User: Here is a 74-residue minibinder against an Aspergillus protein annotated as a transcription factor IIIC subunit 5 HTH domain-containing protein.

Target: MRRRPVATPRVLKNLTRAPDLLSLLEALPYCGYSFTNGPWRHALVAFGTDPRQGPEYRMYQTYKFPYTYDPIIAEPSFTSPPTVEISFPRVVRTNHGNNSHIFDGNLLFTDDNVWQFCDISDDQLHRIWSTTTVRRSFCPQNGFFYNGTNAKLWEIMTDKVMTIRDGEEPAADDYECLLGIPDNYKYGSRGKDRKRYGQGFGQNYTRKQAFMRSLILEKGTIPMKYYQIHFQGDS

Starting binder: MIEEILEDLPEDAQEQSFTFMRVLMKVGAGEKPSEEEVEAVEAHMRETEAIYRAHGVELPSVDEIMAEIRASMR

A model of the two together, with the target as the first chain:
């Protein structure tokens, strides 16, 4: 039996294979607790586990796609919520398997917008989170990832999810320009950082690539106004 | 944060939580958990409910959850 000390409700439903047991979600508070904020928000943490205690728990940190309309939160600055287009060739309905918690870089399932990094099998994203340098002690905003690692993970994942939702295929080459951004860097130093980082990357960036690099190096994330609605692990 | 509740949990709370998840996985797969597992799960839930209630937090009904688990064992 696979032991999973930190898991989202979607992961727990898939692992238990219990879609017919409506009380499963009601039983979860007897098995663990959850944080209201921070890097493990949206996941159940088993009793006796504290993911803040060591960087091995970085694999259980959550990513949430920021452009999901949530009627309970009621964010009036949002445009109309995106219509989930279940007939898109790269979007699969939730009733087609027990692996809907996996992001492989090609398929989206319509039932949730939250993933844990250990369930991200996309080669590029997996390499970033699994090989990165990590903080020794917990950061409330970023967990065990440094700012540059977190920026790369979030911006690349967000753009890949948006691309798939638009019915297109993400190309790993589109994000090559971001991979050289250091795991830990001081944002807001655009002029100095441009000289430092520009020499190690391709010379012919697309307009999109140049824009994403500039925003990350200057501000550490893409501002909400360019994506209408998003949730970021910002400072 | 529920740190005070977590401090009051028994030392075996983690083991009991994994046992509970195992029982839920068996029920979801159509397997029948042992009577000992079901009794342990119920005891764990009642102890947990009492601790949460002592801190003013109401959890979902143990009786209703146990009724569903036992109904799935028929």
């Amino acid at each position: 039996m696979r032991r999973r000390p930190v898991a989202t409700p979607r992961v727990l439903k898939n692992l238990t294979r219990a879609p017919d047991l409506l009380s499963l979600l009601e039983a979860l508070p007897y098995c663990g607790y959850s944080f209201t904020n921070g890097p493990w928000r949206h996941a159940l943490v088993a009793f006796g586990t504290d993911p803040r205690q060591g960087p091995e728990y970085r694999m259980y940190q959550t990513y949430k796609f920021p452009y999901t309309y949530d009627p309970i939160i009621a964010e009036p600055s949002f445009t109309s919520p995106p219509t989930v287009e279940i007939s898109f060739p790269r979007v699969v309905r939730t009733n087609h398997g027990n692996n809907s918690h996996i992001f492989d870089g090609n398929l989206l399932f319509t039932d949730d917008n939250v993933w844990q990094f250990c369930d991200i099998s996309d080669d590029q994203l997996h390499r970033i989170w699994s090989t990165t340098t990590v903080r020794r002690s917990f950061c409330p905003q970023n967990g065990f990832f440094y700012n540059g690692t977190n920026a790369k993970l979030w911006e690349i994942m967000t753009d890949k999810v948006m691309t798939i939702r638009d019915g297109e295929e993400p190309a790993a080459d589109d994000y090559e320009c971001l991979l050289g951004i250091p795991d830990n860097y001081k944002y807001g130093s655009r002029g100095k950082d441009r000289k430092r980082y520009g020499q190690g990357f391709g010379q012919n960036y697309t307009r999109k690539q140049a824009f994403m690099r500039s925003l990350i190096l200057e501000k550490g994330t893409i501002p909400m106004k360019y994506y209408q609605i998003h949730f970021q692990g910002d400072s | 944060m529920i740190e005070e509740i977590l401090e009051d949990l028994p030392e075996d709370a983690q083991e009991q939580s994994f046992t509970f998840m195992r029982v839920l996985m068996k029920v979801g797969a159509g397997e029948k958990p042992s009577e000992e597992e079901v009794e342990a799960v119920e005891a764990h839930m009642r102890e947990t409910e009492a601790i949460y209630r002592a801190h003013g937090v109401e959890l979902p009904s143990v009786d209703e959850i146990m009724a569903e688990i036992r109904a799935s064992m028929r």

How does it sit?

Reply: The binder's second helix lies across target C31, A27 and the N-terminal residues. Its first three helices surround target F47, while its third and fourth helices and their connecting loop gather around target Y30. All structures and binding changes here come from computer predictions, not laboratory measurements.

User: The first round mutates the binder with L6R+G28L. What happens?

Reply: L6, in the first helix, rests on target Y33 and F47; G28, in the second, grazes target T16, R17 and A18. The pair scores far below the starting design, which remains the baseline. R6 leaves F47 and forms a salt bridge with target D50, but approaches the like-charged R52. L28 meets target A18 and L24. Either the new charge or the added bulk could be responsible.

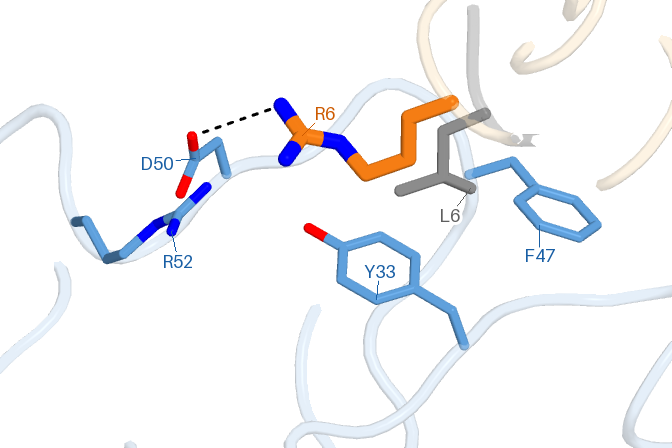
L6R beside target Y33, F47, D50 and R52, with the old side chain gray, the new one orange and target residues blue. Each close-up shows one of several predicted models, with close polar atoms joined by dashes; the discussion ignores those that don't recur across predictions.

User: What about S17Q+T48R?

Reply: S17 sits against target C31 and hydrogen-bonds to its backbone; T48, in the third helix, touches target Y30 and F47. Computed binding drops sharply. The binder cannot be placed reliably, so crowding by the longer side chains is only a guess.

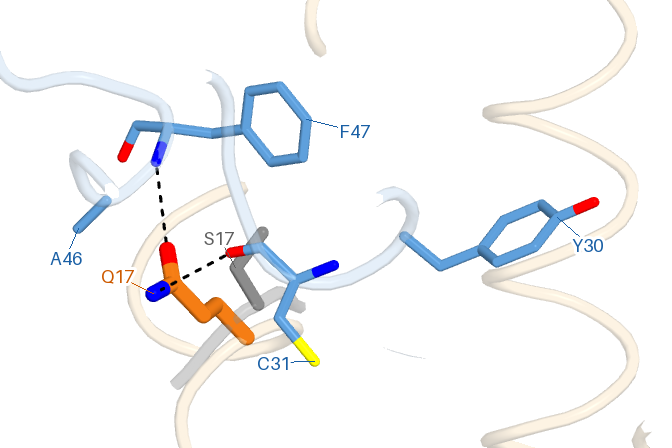
S17Q with target Y30, C31, A46 and F47.

User: And R22E+E35Q?

Reply: R22, in the second helix, touches target M1, while E35 has no consistent partner. Computed binding goes up, making this the baseline. E22 forms a salt bridge with target R3, and Q35 stays off the interface. An acid plausibly suits the target's arginine-rich N-terminus, though neither mutation is tested alone.

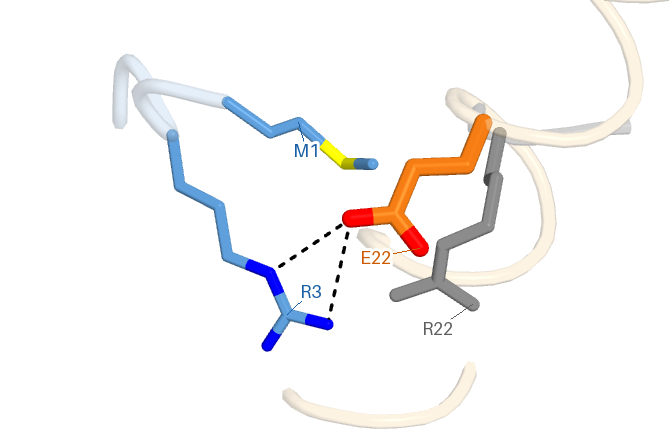
R22E with target M1 and R3.

User: How does Q14E+G28A fare?

Reply: Q14, in the second helix, contacts target F47 and G48 and hydrogen-bonds to T49. G28 only brushes target residues 16 to 19. This scores below the baseline. E14 keeps just G48, A28 meets target L21, and binder E22 loses its salt bridge. The missing T49 bond may matter, as may giving position 28 a side chain.

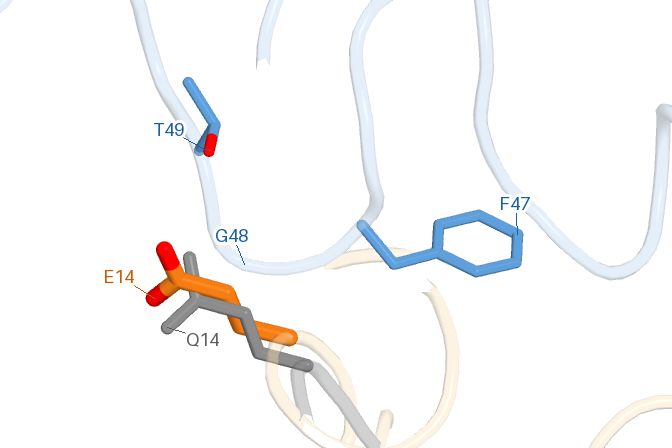
Q14E with target F47, G48 and T49.

User: What does E22D+L59M do?

Reply: E22 pairs with target R3, and L59, in the loop before the fourth helix, leans on target Y30. Computed binding goes down. Yet D22 retains the salt bridge and M59 adds target P29, so the contacts leave the drop unexplained.

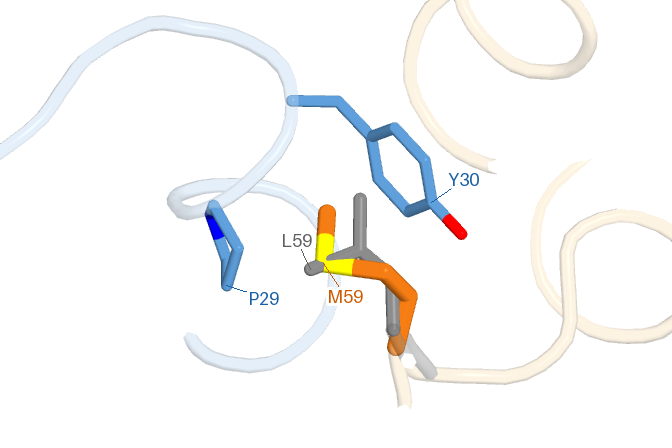
L59M with target P29 and Y30.

User: Next is Q14R+H44F.

Reply: Q14 touches target F47, G48 and T49; H44, in the third helix, hydrogen-bonds to the backbone of target Y30. The result is about level, and the baseline stays. R14 keeps G48 and the T49 bond. F44 trades its hydrogen bond for contact with target F47, perhaps an even exchange.

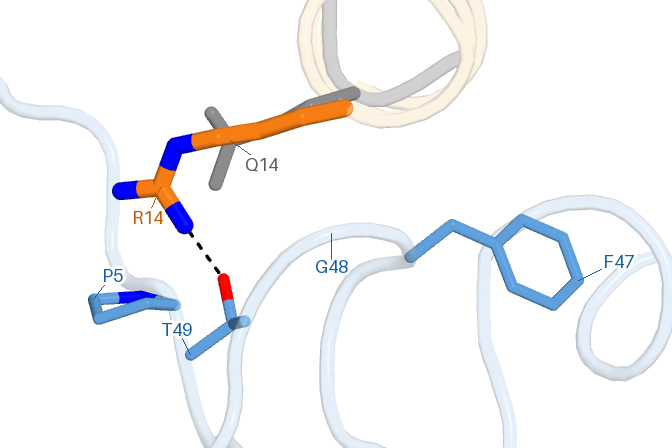
Q14R with target P5, F47, G48 and T49.

User: How about L6E+E68D?

Reply: L6 lies on target Y33 and F47, while E68, in the fourth helix, touches and hydrogen-bonds to target S23. The variant scores below the baseline. E6 gives up F47 and bonds to the backbone of target G48; the shorter D68 hardly reaches S23. As with R6, charge may be unwelcome beside these aromatic rings.

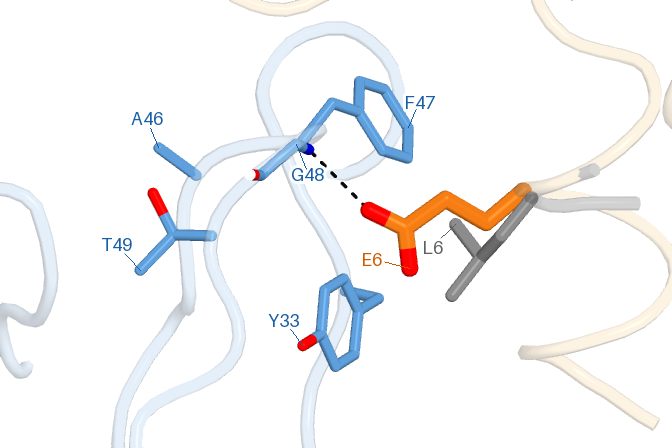
L6E with target Y33, A46, F47, G48 and T49.

User: And Q14F+E68K?

Reply: Q14 bonds to target T49, and E68 to target S23. Computed binding falls. F14 settles against target A46 and F47, and K68 pairs with target E26, but both original bonds disappear. Binder F18 also loses target P5 and A46, and binder E15 its salt bridge to target R3. The new contacts apparently fail to compensate.

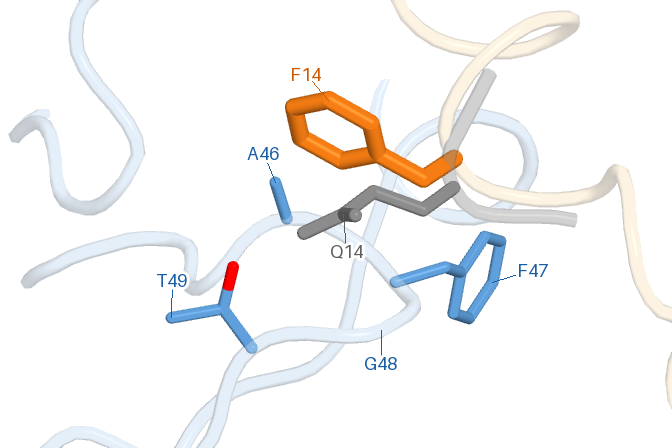
Q14F with target A46, F47, G48 and T49.

User: What happens with Q14R+F20L?

Reply: Q14 contacts target F47, G48 and T49; F20, also in the second helix, covers target A27, Y30 and C31. This scores above the baseline and replaces it, joining R22E+E35Q. R14 touches F47 and keeps the T49 bond. L20 retains Y30 and C31, and binder E49 gains Y30. The smaller leucine may let the binder settle around that tyrosine, but neither mutation is isolated.

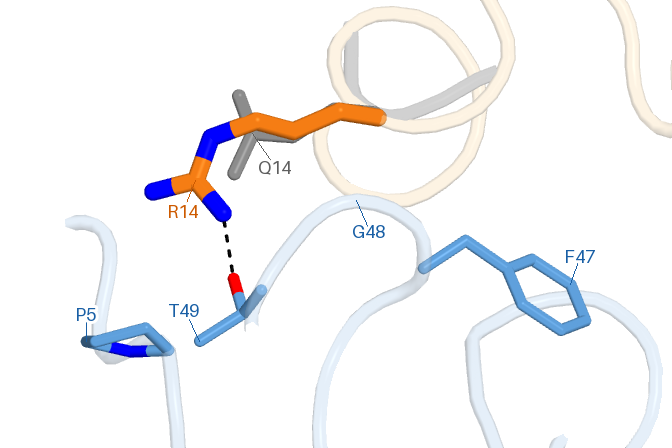
Q14R with target P5, F47, G48 and T49.

User: What about F18L+A29R?

Reply: F18 spans target R3, R4, P5 and A46, while A29 skims target T16 and R17. Computed binding goes down. L18 shifts to target M1 and R2, and R29 only grazes T16. Binder E15 switches from target R3 to R2, E22 loses its salt bridge, and S17 its hydrogen bond. The aromatic ring may help position the target's N-terminus.

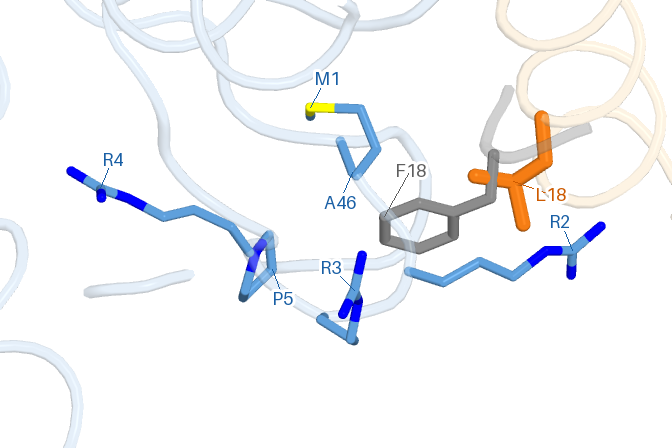
F18L with target M1, R2, R3, R4, P5 and A46.

User: How does L6P+T48I compare?

Reply: L6 touches target Y33 and F47, and T48 touches target Y30. Computed binding hardly moves, leaving the baseline in place. I48 keeps Y30. P6 has no lasting contact, but binder M1, I2 and I5 pick up target T36, F35 and Y33, respectively, possibly compensating. Losing the leucine's contacts therefore seems insufficient to explain the earlier drops.

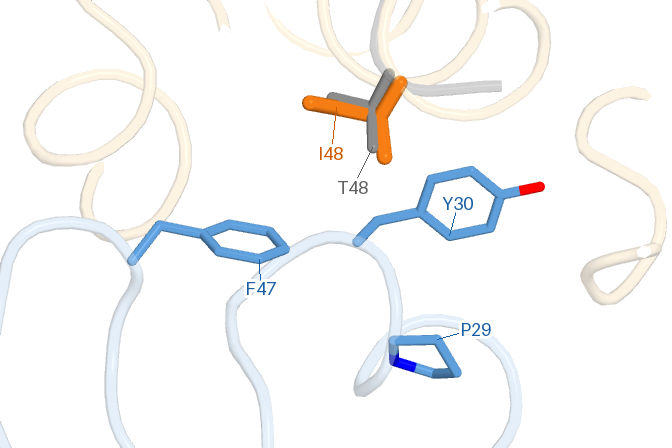
T48I with target P29, Y30 and F47.

User: And A13L+E68W?

Reply: A13 just reaches target F47; E68 hydrogen-bonds to both the side chain and backbone of target S23. The pair scores below the baseline. L13 now rests on F47, and W68 touches S23 without those bonds. Binder F18 loses target R4, and binder L24 loses target L24, so the extra bulk may disturb the fit.

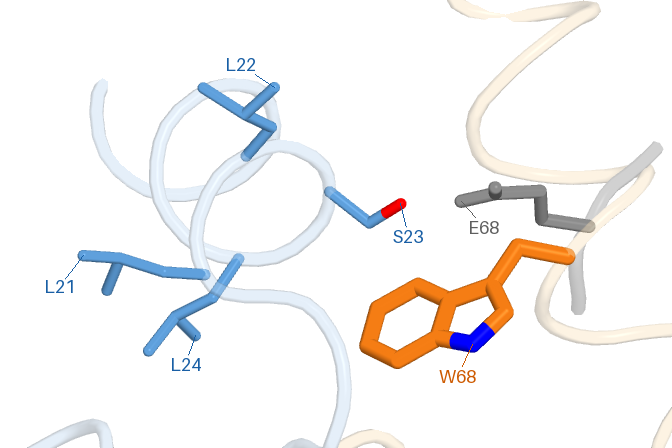
E68W with target L21, L22, S23 and L24.

User: What does M25I+T48I give?

Reply: M25, in the second helix, reaches target M1, L15 and T16, and T48 meets target Y30. Computed binding is essentially unchanged, so neither is kept. I25 retains only T16, while I48 touches Y30 and target F47. Both sites seem to tolerate a branched hydrophobic side chain.

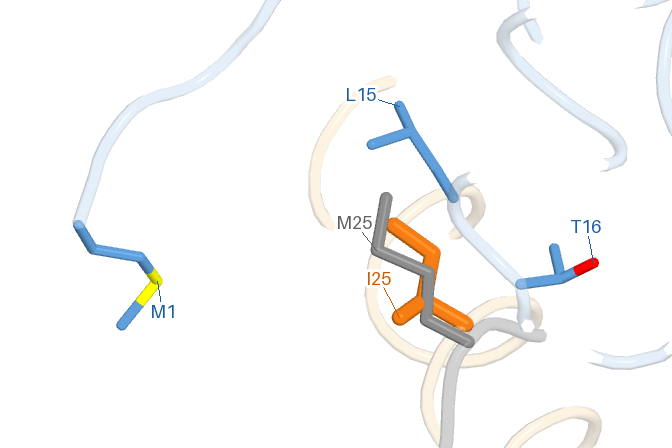
M25I with target M1, L15 and T16.

User: How about F18K+M25V?

Reply: F18 lies against target R3, R4, P5 and A46; M25 against target M1, L15 and T16. This scores below the baseline. K18 loses that packing and brings positive charge near R3. Binder R14 and S17 lose their hydrogen bonds, and E15 its salt bridge. V25 keeps only T16, as the tolerated I25 does, making F18K the likelier cause.

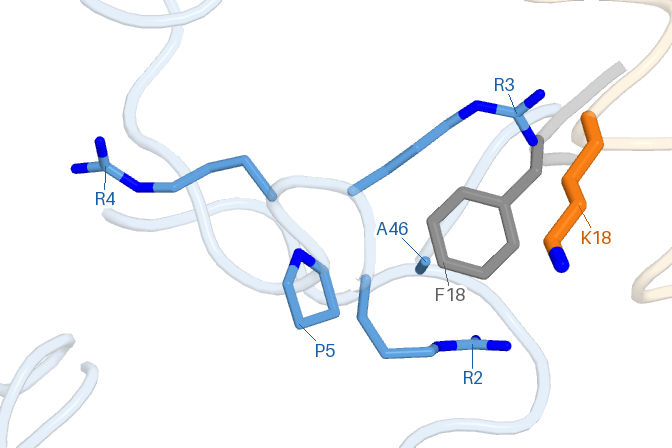
F18K with target R2, R3, R4, P5 and A46.

User: And E64M+E68Q?

Reply: E64, in the fourth helix, sits near the like-charged target E26, and E68 bonds to target S23. The design scores about even with the baseline, which stays. M64 has no regular partner, and Q68 only brushes target S23 and L24. Relieved repulsion may offset the lost bonds, or those bonds may matter little.

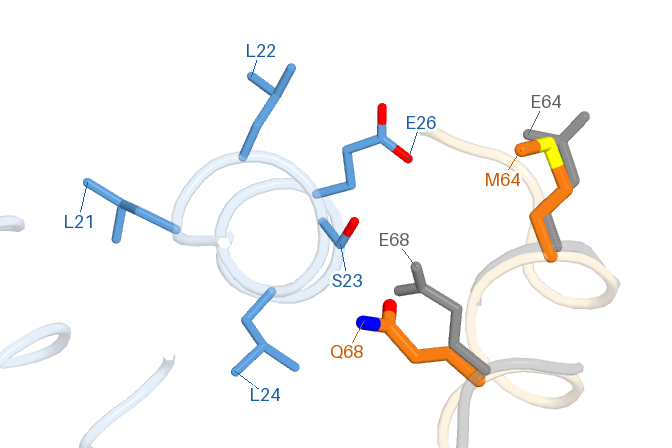
E68Q and E64M with target L21, L22, S23, L24 and E26.

User: Which design comes out best?

Reply: The one carrying Q14R+F20L+R22E+E35Q, which scores above the start with a confidently predicted interface.

Its sequence: MIEEILEDLPEDAREQSFTLMEVLMKVGAGEKPSQEEVEAVEAHMRETEAIYRAHGVELPSVDEIMAEIRASMR

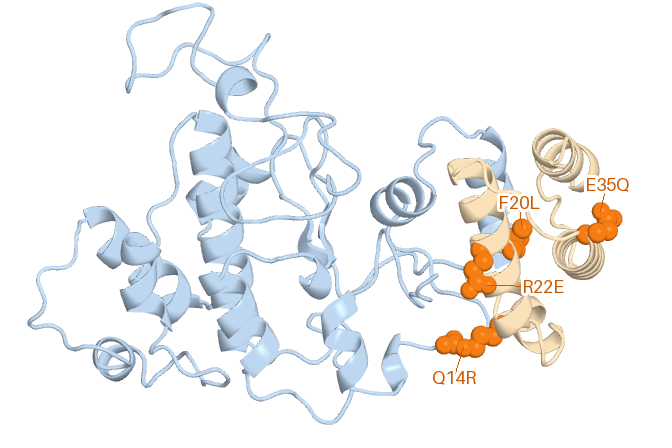
The final complex, with the target pale blue, the binder pale orange and side chains that differ from the start as orange spheres.

User: So what does this target want from a binder?

Reply: The predictions favor mostly hydrophobic cover on two patches: binder L20, M45, L59, V62 and I65 around target Y30, and binder L6, L9 and Y52 around target F47. Binder S17, H44 and P60 add hydrogen bonds to the target backbone. At the target's N-terminus, they favor an aromatic ring at binder position 18 and glutamates at 15 and 22 facing R3. Position 14 does best with arginine or glutamine bonding to target T49, position 48 accepts threonine or isoleucine, and 25 accepts methionine or isoleucine.

Designs score lower with charge at binder position 6, anything beyond glycine at 28, leucine or lysine at 18, S17Q+T48R, or aspartate, lysine or tryptophan at 68. Because the mutations come in pairs, these cautions for individual positions remain inferences.